Q: Which surface of the target does the binder cover?

A: The target is a DUF7146 domain-containing protein from Sphingomonadaceae. The modelled site is mostly loops, including an N-terminal stretch rich in aromatics and prolines, with parts of nearby strands and helices. All structures and outcomes here are computed by prediction, and none is measured.

Q: The target sequence is MAWFYAAPWPTFAPPLTIERLWSQAQSVPGTLGERYLGSRFLLPVPGDVRFHPRCPHGAKPNTVFKPALLVAVREGQRLVALQRIFLDPETARYTAKATIGSLGMGAWRGGGIGPTIGLAEGFETAWAWSRINNLPCWATLGSRRFGLVTIPDSVTELILAGDYDTAGRRAVNRASHRYASDNRLIRVDFPKGYKDWAQMLEALEAQKRGGGGEG

The starting 69-residue minibinder is QDDDFDYDWFLSKEEHKKLMAEFAKQLTPEQFKLFKEYYEEAKKRYGIDEWTKEQLEILFEFFKKLLKQ

Here is the predicted structure of the unmutated complex.
């Protein structure tokens, strides 16, 4: 166990920049962000995602402004961070991901909530799992944050939807111990045969298109 | 102006390195090794990819409190 596991940790106030970026952003349909999501089979557009046509990236004085998908991270009702997924205007593929703010115990929760939810590391993997399973799935936006994201008591079944690798198995194991509760069933779900749930979704969609060609 | 944007801006790679060197001057080599471990865990705990000067200074002040315990 690391020497700092019980150490005090600071709380960071959300920068005013977060609210400004979010308010400047627009809905995703009709934007480059929709093309990105569509190319990943991640439509319909989930909640708590917006598109920013000129999102700042990098430190002054070398700040560059690029189109980005903004993924909102909330702690309770508070917006505490934004993951910015920067997009290539020509290809609609992402070129970089960066988080502004402090994730704290928050998550992306745009897929909703119910008595059963999934928990995944990435935004794309969370929404992919949700599309495959027709259940809400939250994104932690970091493997170390499995077990740190606050899960409400109303969630009586939590499905840890980890990446299919050594780091994903470790994250799921830690979270299983941390989320255990008398009134909560913990289950584990890995995208067997694929690196992550987004890759699995893409493979499933490719199979549908190939199979459709035979009909 | 559209590009005149905000005050919580992130450290460049050079600024980050410079600030870490300033912290190292306030610590023994062994203490700085411990601070780097604390910092790496903080990155994962908070999910911070790009640090502001204020955030990193606050983290360092908390670390210094730990050294007094």
């Amino acid at each position: 166990m690391a020497w700092f596991y019980a150490a005090p940790w600071p709380t960071f106030a959300p920068p005013l920049t977060i609210e400004r970026l979010w308010s400047q952003a627009q809905s995703v349909p009709g934007t480059l962000g929709e093309r990105y999501l569509g190319s990943r089979f991640l439509l319909p557009v989930p909640g708590d995602v917006r598109f920013h046509p000129r999102c700042p990236h990098g430190a002054k004085p070398n700040t560059v402004f690029k189109p980005a998908l903004l993924v909102a991270v909330r702690e309770g009702q508070r917006l505490v961070a934004l993951q910015r997924i920067f997009l290539d205007p020509e290809t609609a593929r992402y070129t970089a991901k960066a988080t502004i703010g402090s994730l704290g115990m928050g998550a992306w929760r745009g897929g909703g909530i119910g008595p059963t939810i999934g928990l995944a590391e990435g935004f794309e993997t969370a929404w992919a799992w949700s599309r495959i399973n027709n259940l809400p799935c939250w994104a932690t936006l970091g493997s170390r944050r499995f077990g740190l994201v606050t899960i409400p008591d109303s969630v009586t079944e939590l499905i840890l939807a980890g990446d299919y690798d050594t780091a994903g198995r470790r994250a799921v194991n830690r979270a299983s111990h941390r989320y255990a509760s008398d009134n909560r069933l913990i289950r584990v779900d890995f995208p067997k045969g694929y690196k992550d749930w987004a890759q699995m979704l893409e493979a499933l969609e490719a199979q549908k298109r190939g199979g459709g060609g035979e009909g | 102006q559209d590009d005149d944007f905000d005050y919580d801006w992130f450290l460049s790679k050079e600024e980050h390195k410079k600030l870490m060197a300033e912290f190292a001057k306030q610590l023994t080599p062994e203490q700085f090794k411990l601070f780097k471990e604390y910092y790496e865990e903080a990155k994962k705990r908070y999910g911070i990819d790009e640090w502001t000067k204020e955030q990193l200074e606050i983290l360092f002040e908390f670390f210094k409190k730990l050294l007094k315990q």

In predicted binding, is L11M+K44Y+W51I an improvement or a regression?

A: Neither; it is on par. Two hydrophobic loop residues are exchanged and a helix 2 lysine turns aromatic, but neither this candidate nor the start has a reliable placement on the target. The start remains the current lead.

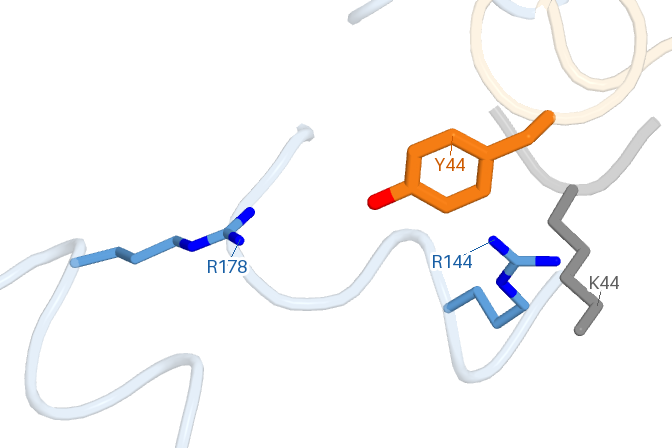
Binder mutation K44Y with target R144 and R178; close-ups show the old side chain gray, the new one orange and target residues blue. Throughout, dashed lines are the polar contacts of just the one model drawn; only those that persist from model to model count as bonds in the text.

Q: How does A42L+D49N+F62L rate for predicted binding?

A: Harmful, most likely. Helix 2 gains bulk, a loop loses a charge and helix 3 loses a ring. With docking still uncertain, no contact explains the decline.

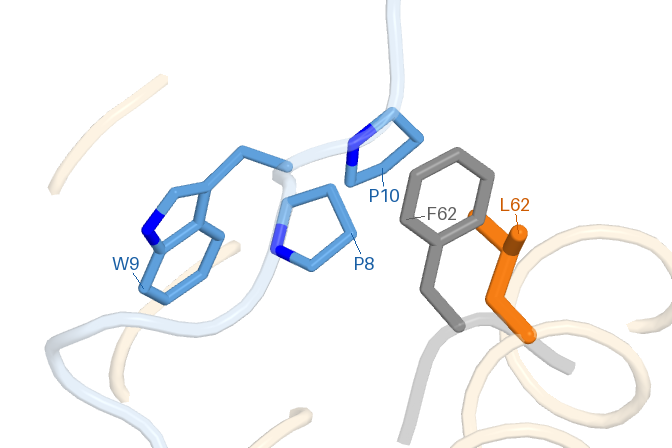
Binder mutation F62L with target P8, W9 and P10.

Q: Is predicted binding preserved in S12R+R45K+L59F?

A: No, it's reduced. A loop gains a positive charge, helix 2 trades one basic residue for another and helix 3 gains a ring. The placement is too doubtful to assign blame.

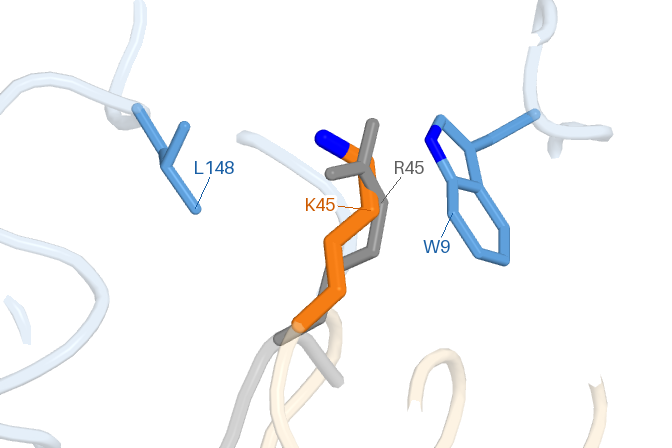
Binder mutation R45K with target W9 and L148.

Q: What is the expected affinity change for F62N?

A: None to speak of. A helix 3 aromatic becomes small and polar, but without a settled interface this says little about the ring's value.

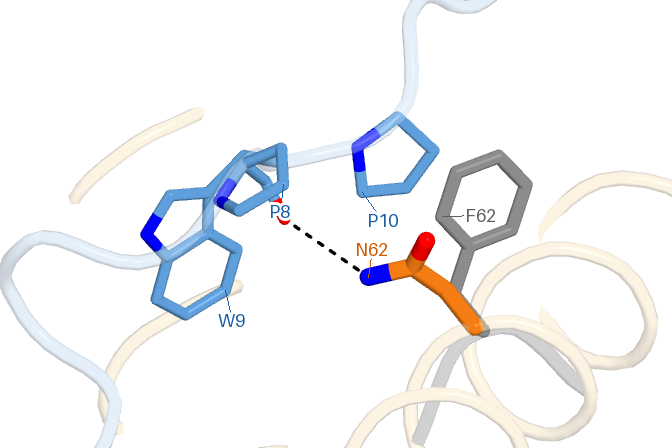
Binder mutation F62N with target P8, W9 and P10.

Q: Is D8E predicted to be deleterious?

A: No, it is neutral. The loop keeps its negative charge on a longer side chain, and docking stays unresolved.

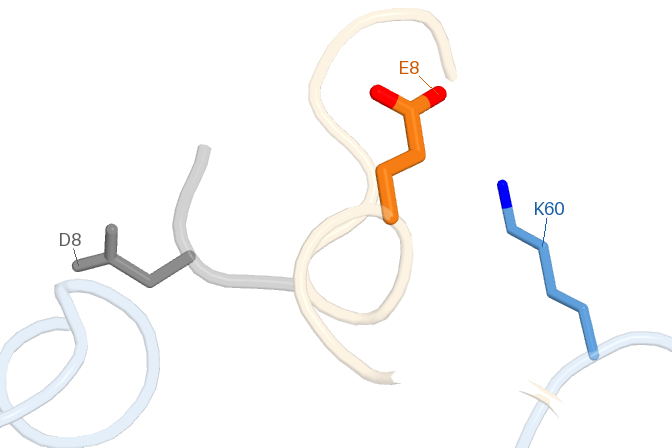
Binder mutation D8E with target K60, the old binder laid onto the new pose.

Q: Is D8I expected to hold onto the target as well as the current lead?

A: Yes, just as well. A branched hydrophobic residue does no more to settle the binder than either acid at this position.

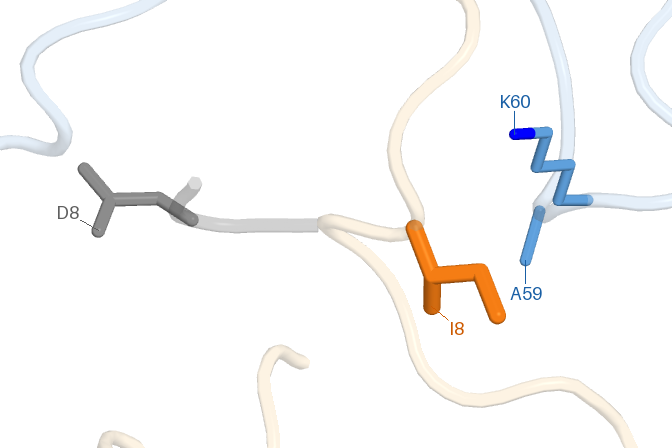
Binder mutation D8I with target A59 and K60, the old binder laid onto the new pose.

Q: Is R45L+D49L+Q55F a predicted improvement or a regression?

A: A regression. Charged or polar residues in helix 2, the following loop and helix 3 all turn hydrophobic. There are no dependable contacts to say which matters.

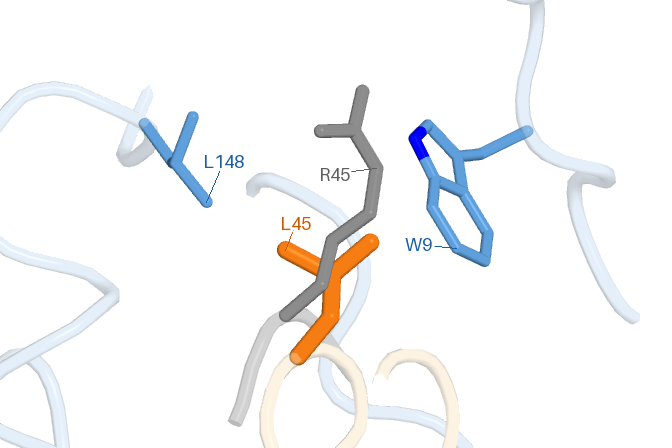
Binder mutation R45L with target W9 and L148.

Q: Rate F10Y for predicted binding.

A: Neutral, most likely. Adding a hydroxyl to this loop ring leaves the binder's position in doubt, and the start is still the current lead.

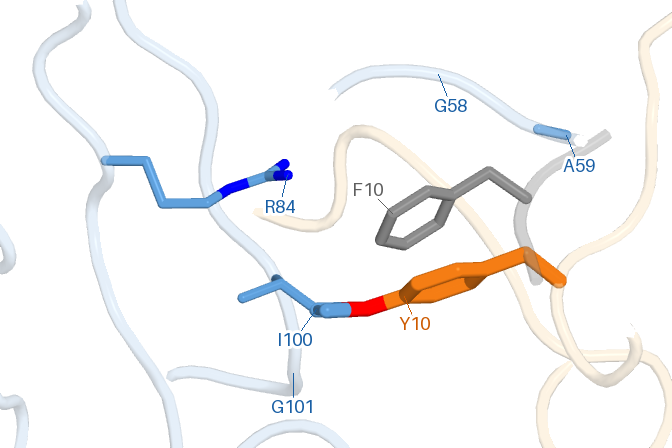
Binder mutation F10Y with target G58, A59, R84, I100 and G101.

Q: Does W9E preserve predicted binding?

A: It preserves and greatly improves it. The binder now docks convincingly. Its E9 lies against target P15 and L16 and hydrogen-bonds to the backbone of L16 and T17, as well as to the T17 side chain. A carboxylate can accept hydrogen bonds from backbone amides and a hydroxyl, which tryptophan cannot, so it plausibly anchors the loop. This candidate becomes the current lead.

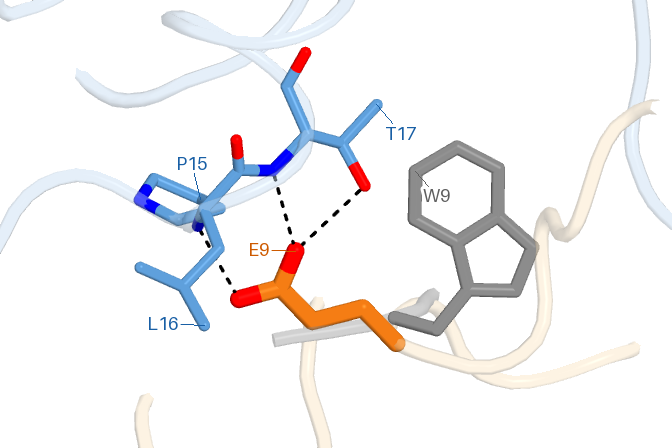
Binder mutation W9E with target P15, L16 and T17, the old binder laid onto the new pose.

Q: What affinity change is expected for F5H+K44R+Y46R?

A: A decrease. Binder F5 rests on target F65, whereas H5 finds no stable partner. R44, like the lysine, sits near the similarly charged target R144. In helix 2, R46 makes backbone bonds around target S102 to G104 but gives up the tyrosine's contacts with W9, P10 and F12. Binder Y7 also leaves target I100, and binder D8 loses its salt bridge to target K60. Lost packing may contribute, though no mutation is isolated.

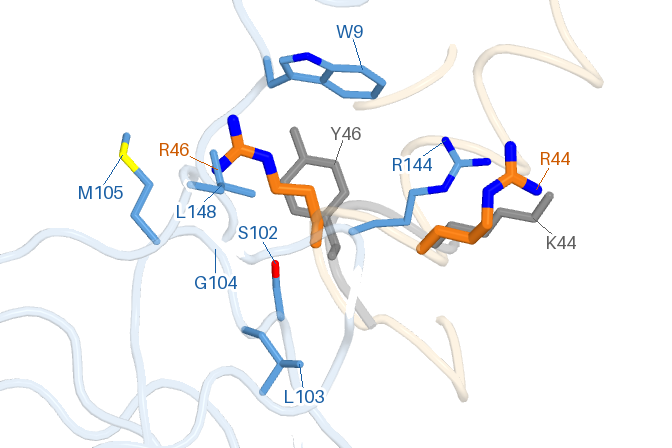
Binder mutations Y46R and K44R with target W9, S102, L103, G104 and R144.

Q: Is K44E deleterious in the prediction?

A: No, it is neutral. It removes the like-charge pairing with target R144, but only touches that residue, forming no salt bridge. Binder F5 gains target Q24 while binder L66 loses target P8. Charge at 44 seems to matter little, and the current lead stays.

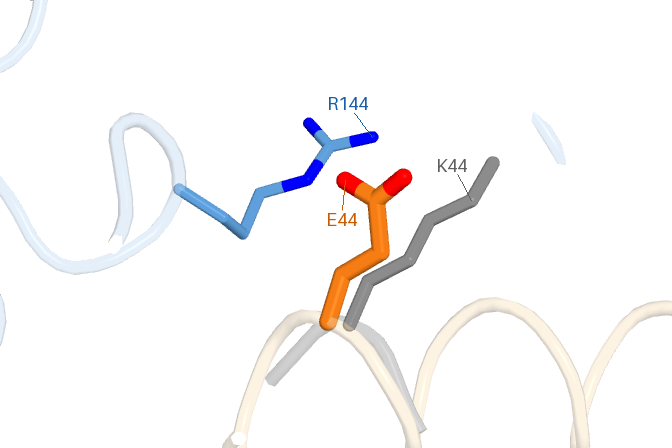
Binder mutation K44E with target R144.

Q: Is F10H+L34A+F63L predicted to hold on as well as before?

A: No, far less well, and its placement becomes unreliable. In the current lead, binder F10 nestles against target P15, T17 and I100, while binder L34 and F63, on helices 2 and 3, meet target W3. A more polar ring and smaller side chains probably weaken these hydrophobic patches, in unknown shares.

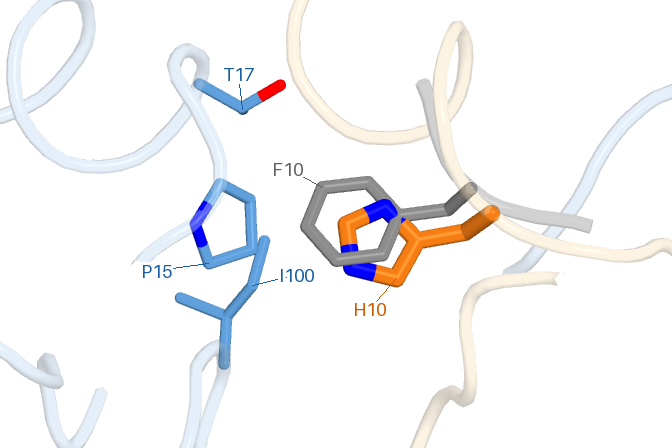
Binder mutation F10H with target P15, T17 and I100.

Q: Does D3N improve predicted binding or set it back?

A: Neither. Both residues lack a lasting target contact at this loop position, which may be why the charge is dispensable here.

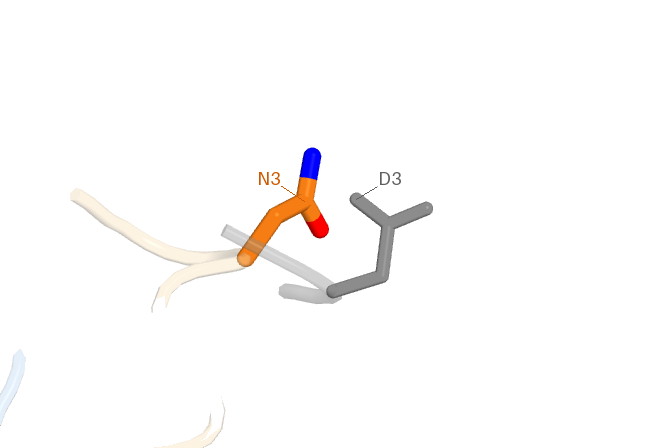
Binder mutation D3N, with no target residue close enough to be drawn.

Q: How does E41A+Y46W+F62W rate in the prediction?

A: Neutral, most likely. In helix 2, A41 loses the salt bridge to target R144 but keeps F4 and W9 and adds Y5. Binder W46 retains target W9, F12 and the L103 backbone bond, exchanging P10 for G104. Binder W62 keeps target P8, W9 and P10 and adds a bond to the P8 backbone. Binder L59 and L66 lose their contacts with those prolines, so gains and losses may cancel. Nothing carries forward.

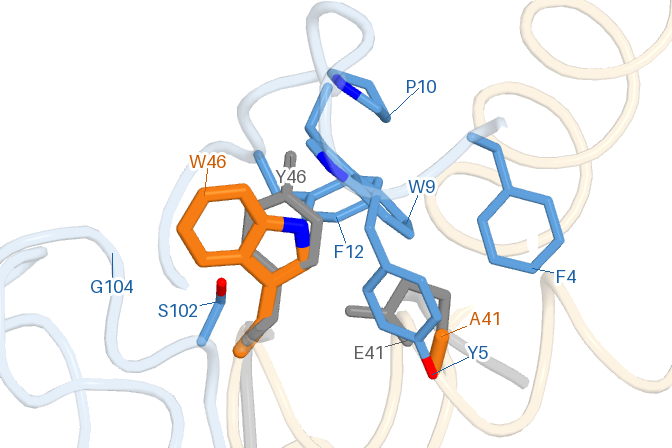
Binder mutations Y46W and E41A with target F4, Y5, W9, P10, F12 and G104.

Q: Is predicted binding preserved in S12E+W51F+Q55L?

A: No, it's greatly reduced, and no trustworthy docking remains. In the current lead, binder S12 lies against target K60, while binder Q55 meets target F12 and binder W51 only grazes it. These modest contacts don't explain so large a fall.

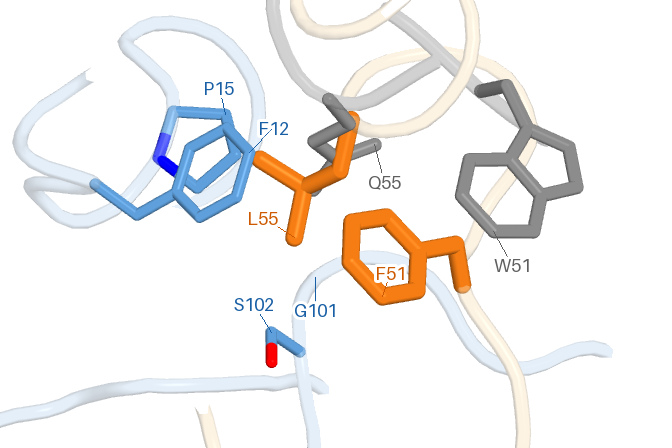
Binder mutations Q55L and W51F with target F12, P15, G101 and S102.

Q: What is the expected affinity change for D8N+K13L+Y46N?

A: An increase. Binder N8 replaces the salt bridge to target K60 with a hydrogen bond. L13, in helix 1, keeps the backbone bond to K60 and adds contact with target A59; leucine may suit this spot by offering nonpolar surface without a positive charge beside K60. Binder N46 gives up target W9 and P10, keeps F12 and the L103 backbone bond, and hydrogen-bonds to S102. Binder Y7 gains a bond to target R84. The credit cannot be divided, and all three mutations enter the current lead.

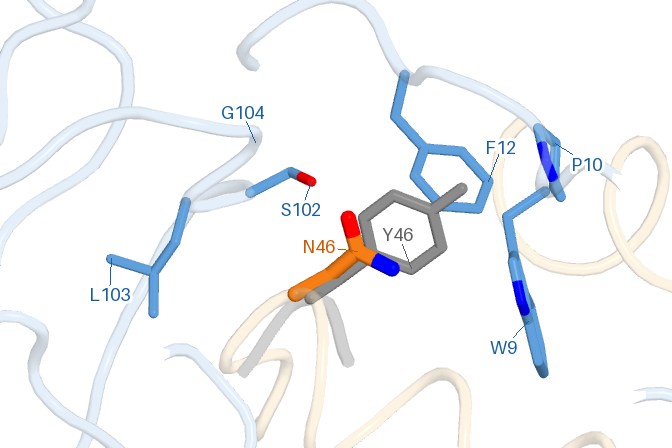
Binder mutation Y46N with target W9, P10, F12, S102 and L103.

Q: Is Q1L+A42L+T52V predicted to be deleterious?

A: Yes, severely, and the binder loses its defined placement. Binder Q1 has no steady partner, but binder A42 sits against target W9 and binder T52 against target P15. Leucine might crowd W9, and valine removes a hydroxyl. A42L also appears in an earlier losing candidate, though never alone, so it is only a suspect.

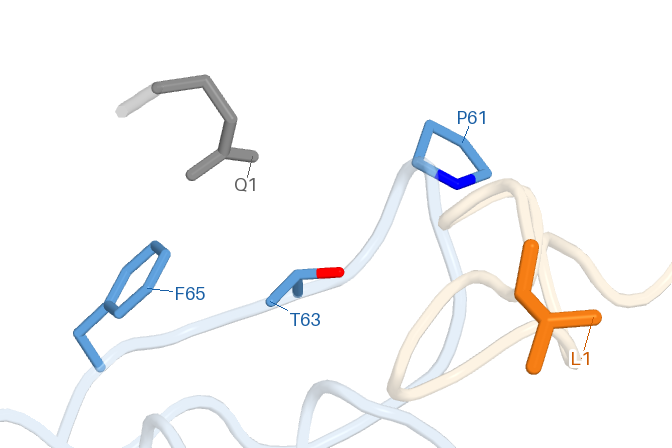
Binder mutation Q1L with target P61, T63 and F65, the variant laid onto the earlier design's pose.

Q: Is N8A+E41Y+D49N expected to hold on as well as the current lead?

A: Yes, and even better. Binder Y41 gives up the salt bridge to target R144 and lies against F4, Y5 and W9, an aromatic cluster that plausibly suits a ring. Binder A8 merely brushes target K60, losing the hydrogen bond, and binder N49 keeps its bond to the target T99 backbone while leaving A98. Binder L13 gains target P61, but binder R45 loses target R145 and L148, and binder N46 loses target F12. The mutations carry forward together, none proven individually.

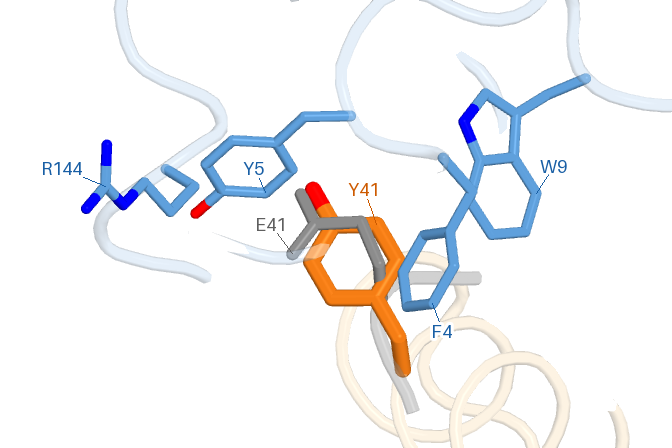
Binder mutation E41Y with target F4, Y5, W9 and R144.

Q: Which design is best overall?

A: That candidate, which differs from the start by D8A+W9E+K13L+E41Y+Y46N+D49N. It has a confidently modelled interface and far better predicted binding.

Its sequence is QDDDFDYAEFLSLEEHKKLMAEFAKQLTPEQFKLFKEYYEYAKKRNGINEWTKEQLEILFEFFKKLLKQ

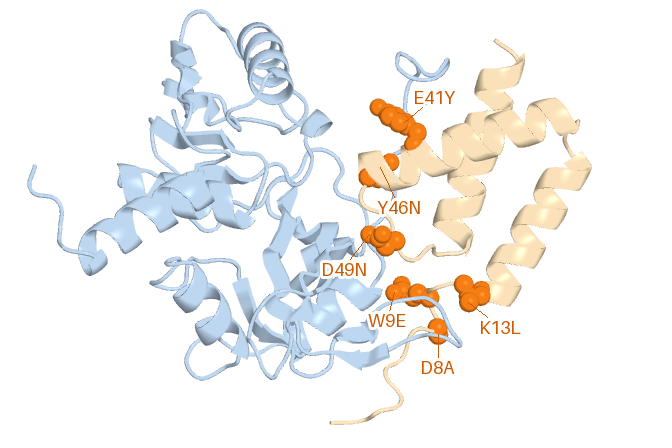
The whole final complex, with the target pale blue, the binder pale orange and side chains that differ from the start as orange spheres.

Q: What does this target want from a binder?

A: The predictions most clearly favor glutamate at binder position 9, accepting hydrogen bonds from target L16 and T17. Beside it, they favor hydrophobic side chains: binder F10 against target P15, T17 and I100, and binder L13 against target A59 and P61.

They also favor nonpolar cover for the target's N-terminal loop. Binder L34, F63 and L66 meet target W3; binder Y38 and Y41 meet target F4 and W9; binder I58 and F62 share target P10, with a small A42 close against target W9.

Polar links complete the modelled interface. Binder residues 13 and 46 bond backbone to backbone with target K60 and L103, binder N49 bonds to the target T99 backbone, and binder E50 and D3 pair with target R84 and R54, though the charge at 3 is dispensable in an earlier candidate. Salt bridges to target K60 and R144 appear optional.

The predictions argue against tryptophan at binder position 9. More tentatively, since these mutations come in groups, they disfavor making 10 polar while shrinking 34 and 63, enlarging 42, or changing 12, 51 and 55 together.